Q: An arginine on a target helix, beside an exposed strand, marks this site. The target is a DUF4258 domain-containing protein from Hyphomicrobiales, possibly just one domain of it.

Target sequence: MSNILRRVQTLVRSGDYIVSRHGFRELAADDIVAEEALGGIEAAFVVEEYLESRKEPSVLVLQYDRGGRPIHVMWGVPRNAGRPAILVTAYRPAPERWSNDFKRRLK

Starting minibinder: GPLTKFERIDIAFDKIEEALKDEADEIDFYINKNALFIGLDGENAIIVYKTKDGKVKVKPKDEYAKEIEGIIAELIEELKKILQ

How do they meet?

A: The binder's first strand pairs with the target strand leading to that arginine, R21, while its first helix faces target R21, F24 and R25. All structures and binding outcomes here are computed, not measured.

Q: How would you characterise the impact of binder edits F6D and D14W on the bound state?

A: It is predicted to be greatly destabilised, with no reliable pose. In the first helix, F6 lay against target F24 and R25, and D14 formed a salt bridge with R21. Losing either the ring or the charge could be responsible.

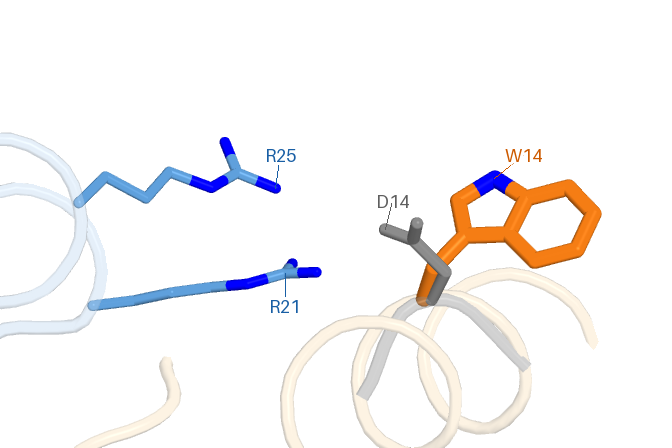
D14W overlaid on the earlier pose near target R21 and R25, with the old side chain gray, the new one orange and the target blue. Here and below, any dashes link polar atoms that lie close in one sampled model; the description keeps to bonds found in a majority of the models.

Q: Tell me whether D14S with I31V affects binding.

A: It seems to: predicted binding improves, and both edits enter the running best. Serine replaces the salt bridge to target R21 with a hydrogen bond. On the first strand, valine keeps the backbone bond to target V19 and touches V19 as well as F24. Binder D10 and F13 gain contact with F24 as F6 withdraws, so smaller side chains may let the helix settle differently.

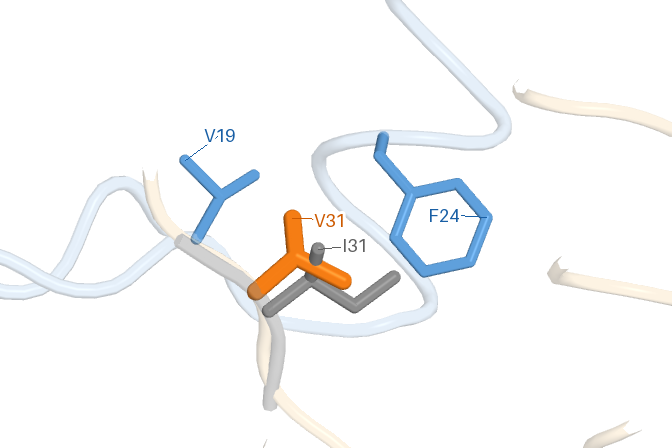
I31V with target V19 and F24.

Q: What's the verdict on F29Y with N32Y?

A: Very unfavourable in the prediction, leaving no dependable pose. Both sit on the pairing strand, where F29 made a backbone bond to target R21 and rested against it, and N32 hydrogen-bonded to target Y17's backbone. Either tyrosine might crowd the pairing.

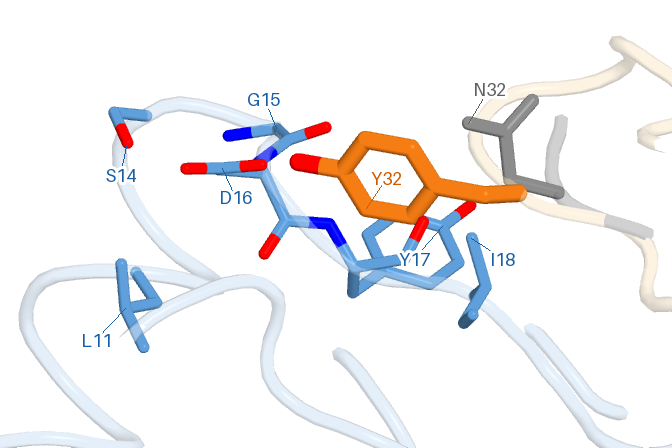
N32Y overlaid on the earlier pose near target D16, Y17 and I18.

Q: True or false: compared with the running best, F6Q with V31I changes binding very little.

A: False; predicted binding deteriorates sharply, and placement becomes uncertain. The starting design accommodated isoleucine at 31, so suspicion falls on the polar glutamine. Yet F6 only grazed target F24, so the contacts explain little.

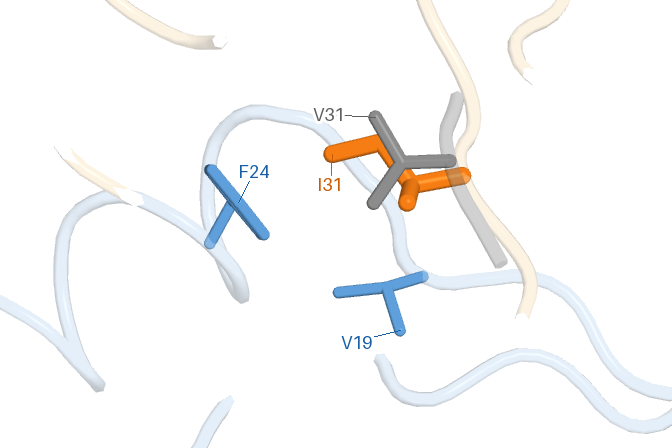
V31I with target V19 and F24.

Q: How do D10L and F13H affect the bound state?

A: The prediction is severe destabilisation, without a trustworthy pose. Binder D10 formed salt bridges with target R21 and R25, which leucine cannot do. Its helix neighbour F13 covered R21 and F24, a job the more polar histidine may do poorly.

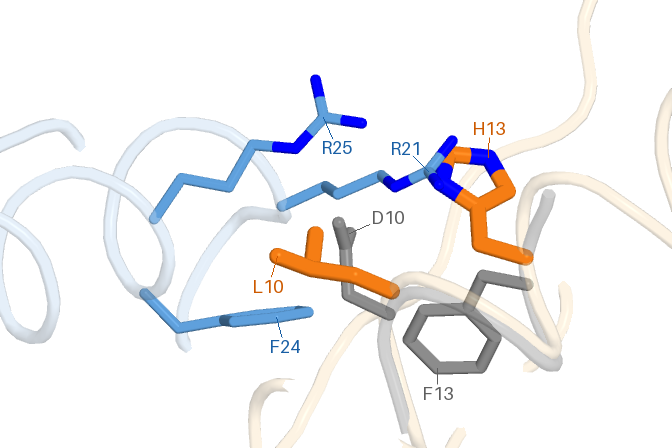
D10L and F13H overlaid on the earlier pose near target R21, F24 and R25.

Q: Tell me whether K33P with L36F affects binding.

A: Apparently so: modelled binding improves, and both join the running best. In the loop after the first strand, proline trades a backbone hydrogen bond with target Y17 for packing against it, and may stiffen the turn. Second-strand position 36 has no lasting target contact either way, while binder I9 gains one with target F24. The edits' shares can't be separated.

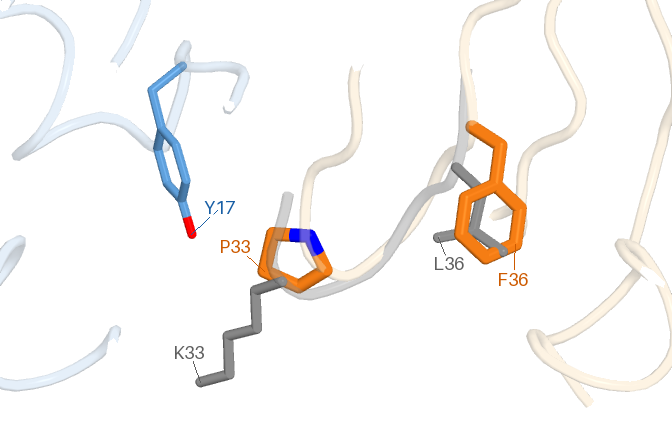
K33P and L36F with target Y17.

Q: What's the verdict on N32D with P33A?

A: Unfavourable, with much weaker predicted binding. Aspartate lacks asparagine's hydrogen-bond donor and merely brushes target Y17 and I18, while alanine loses proline's contact with Y17. Together they seem to release this end of the strand.

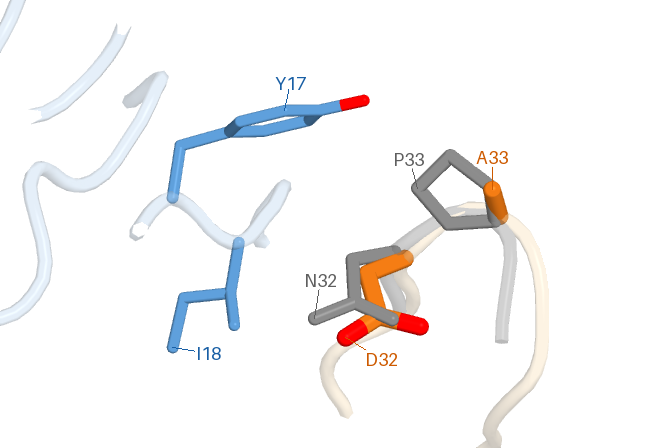
N32D and P33A with target Y17 and I18.

Q: True or false: F29E changes binding very little.

A: False; binding is predicted to fall steeply, with no credible pose. Glutamate might seem a natural partner for target R21, but a ring against the arginine's long side chain apparently matters more here than an opposite charge.

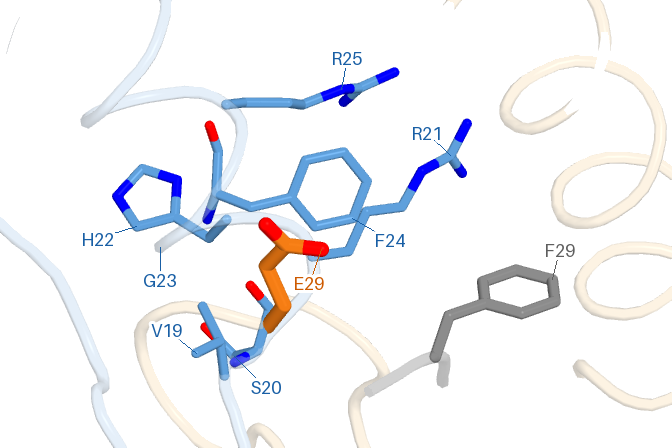
F29E overlaid on the earlier pose near target S20, R21 and F24.

Q: How would you characterise the impact of D10E with F37L?

A: The modelled bound state is destabilised. The longer acid keeps both salt bridges but loses the hydrogen bond involving the backbone at target R21. On the second strand, leucine scarcely reaches target I18, which phenylalanine covered. Either loss could account for it.

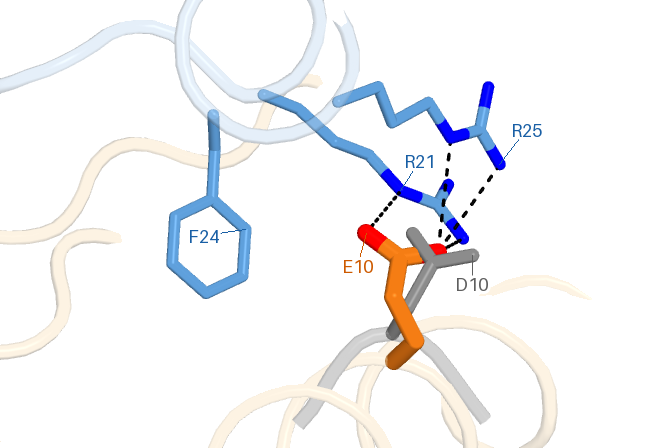
D10E with target R21, F24 and R25.

Q: Tell me whether E17F with Y30F affects binding.

A: It seems to: predicted binding weakens greatly. The helix gives up E17's salt bridge to target R21. On the strand, removing tyrosine's hydroxyl keeps contact with target I18 and S20 but drops V19 and I86. Both charge and reach may count.

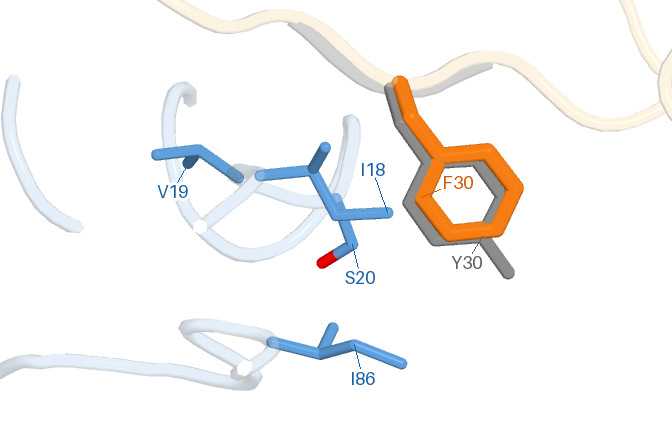
Y30F with target I18, V19, S20 and I86.

Q: What's the verdict on I9L with F29W?

A: Strongly unfavourable, by prediction. Leucine in the helix still meets target F24, and tryptophan keeps the backbone bond to R21 while also reaching F24. But the pose shifts, and binder D10 and F13 lose their hold on R21. The larger ring may push the helix aside.

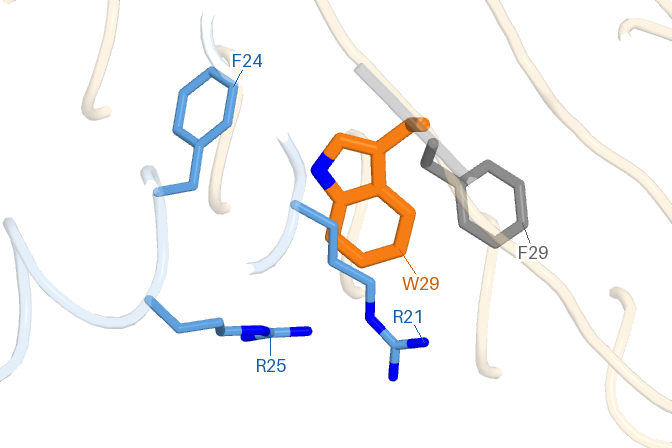
F29W with target R21, F24 and R25.

Q: True or false: S14E with F29E changes binding very little.

A: False; computed binding deteriorates drastically, and no pose is convincing. F29E did that alone, so replacing serine's hydrogen bond to target R21 with a potential salt bridge offers no evident rescue.

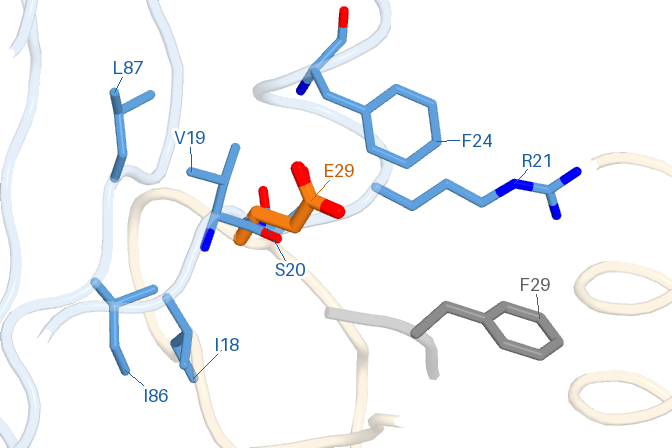
F29E overlaid on the earlier pose near target V19, R21 and F24.

Q: What do D10E and V31F do to the bound state?

A: They are expected to destabilise it heavily, leaving the pose unresolved. D10E retained its salt bridges in an earlier step, so V31F is the likelier cause. A bulky ring may not fit where the binder's backbone bonds to target V19.

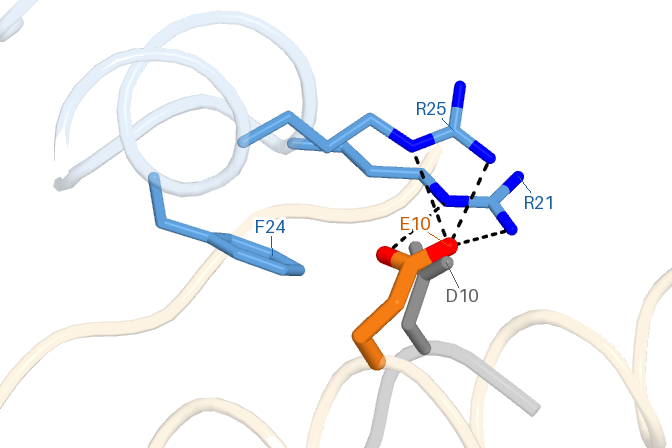
D10E with target R21, F24 and R25.

Q: Tell me whether N44F affects binding.

A: It appears to: predicted binding improves, giving a new running best. This third-strand asparagine had no consistent target contact, whereas phenylalanine reaches target I18. It probably extends the hydrophobic cover that binder Y30 and F37 give that residue.

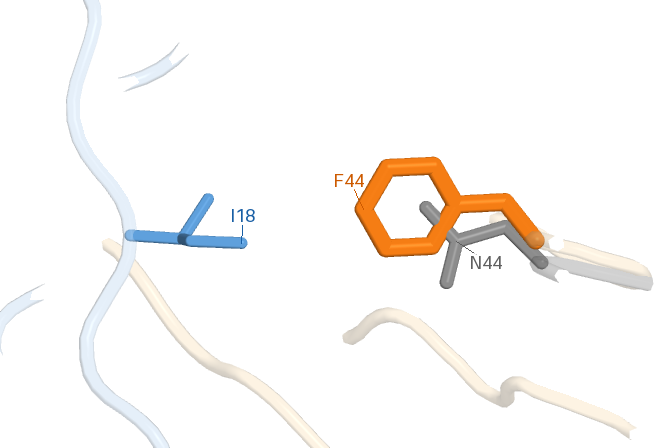
N44F with target I18.

Q: What's the verdict on F29Y alone?

A: Unfavourable, with far weaker predicted binding and no reliable pose. One added hydroxyl is enough. With glutamate and tryptophan variants also faring poorly, the space beside target R21 seems to tolerate neither extra polarity nor extra bulk.

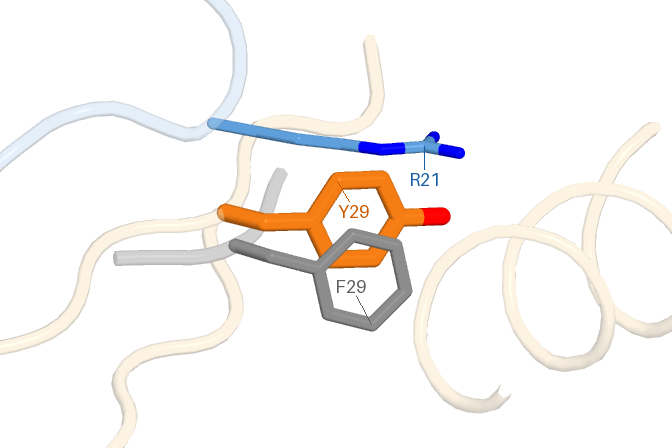
F29Y with target R21.

Q: True or false: F37Q changes binding very little.

A: False; modelled binding deteriorates. Glutamine hardly touches target I18, presumably leaving it more exposed. Salt bridges appear from binder E26 and D28 to target R54 and K55 respectively, but don't make up the loss.

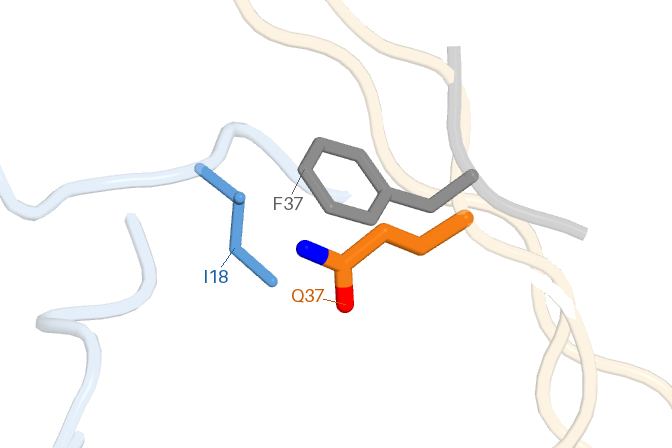
F37Q with target I18.

Q: How would you characterise the impact of N32V with F37Q?

A: The predicted bound state is greatly destabilised, and its pose is in doubt. F37Q alone cost less, which implicates valine: its side chain cannot supply N32's hydrogen bond to target Y17's backbone.

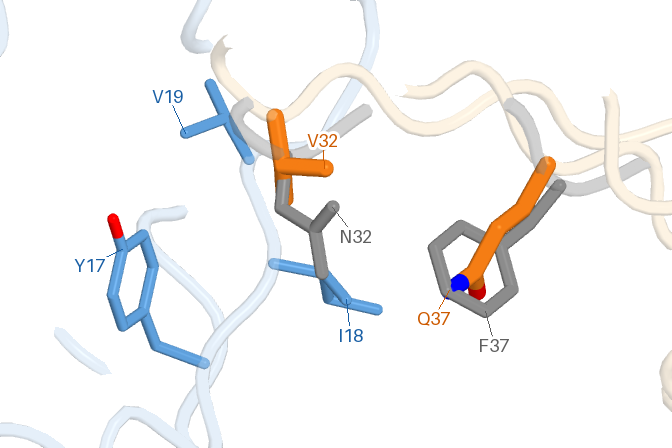
N32V and F37Q with target Y17, I18 and V19.

Q: Tell me whether E17K with E26Y affects binding.

A: It seems to: predicted binding weakens. The helix loses its E17 salt bridge to target R21, and the first strand loses E26's to target K55. Neither replacement finds a lasting contact, and lysine may be repelled by the arginine.

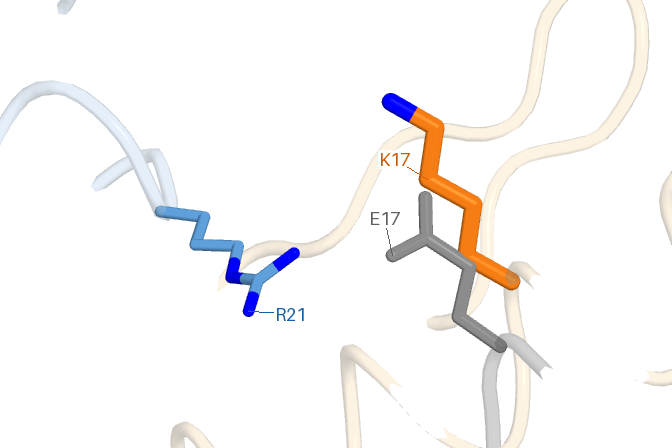
E17K with target R21.

Q: Which design comes out best overall?

A: The one carrying D14S, I31V, K33P, L36F and N44F. Its interface is confidently modelled, and its predicted binding is far better than the starting design's.

Final sequence: GPLTKFERIDIAFSKIEEALKDEADEIDFYVNPNAFFIGLDGEFAIIVYKTKDGKVKVKPKDEYAKEIEGIIAELIEELKKILQ

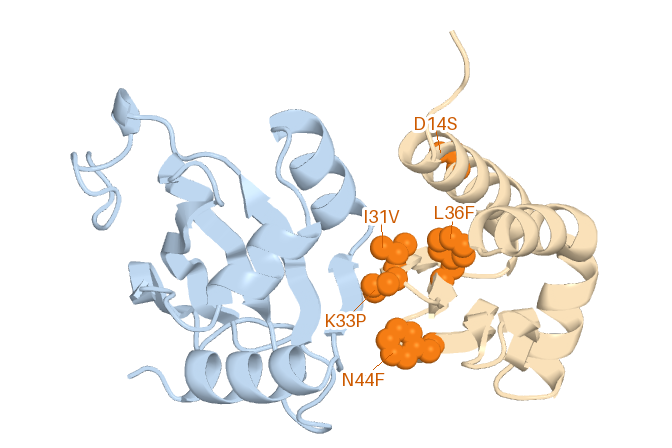
The final complex, with the target pale blue, the binder pale orange and side chains that differ from the start as orange spheres.

Q: What does this target want from a binder?

A: The predictions favour a strand that pairs with target V19 and R21, carrying phenylalanine at 29, a compact hydrophobic residue at 31, and asparagine then proline at 32 and 33 against target Y17. Around target R21, they favour binder acids D10 and E17, a small polar S14 and the ring of F13. Binder F6 and I9 cover target F24, aromatic Y30, F37 and F44 surround target I18, and E26 pairs with target K55.

They disfavour polar or larger replacements at 29, loss of the hydrogen-bond donor at 32, and smaller or polar residues at 37. Bulk at 31, polarity at 6 and removal of the acids at 10 and 17 also look costly, though that evidence comes only from paired edits.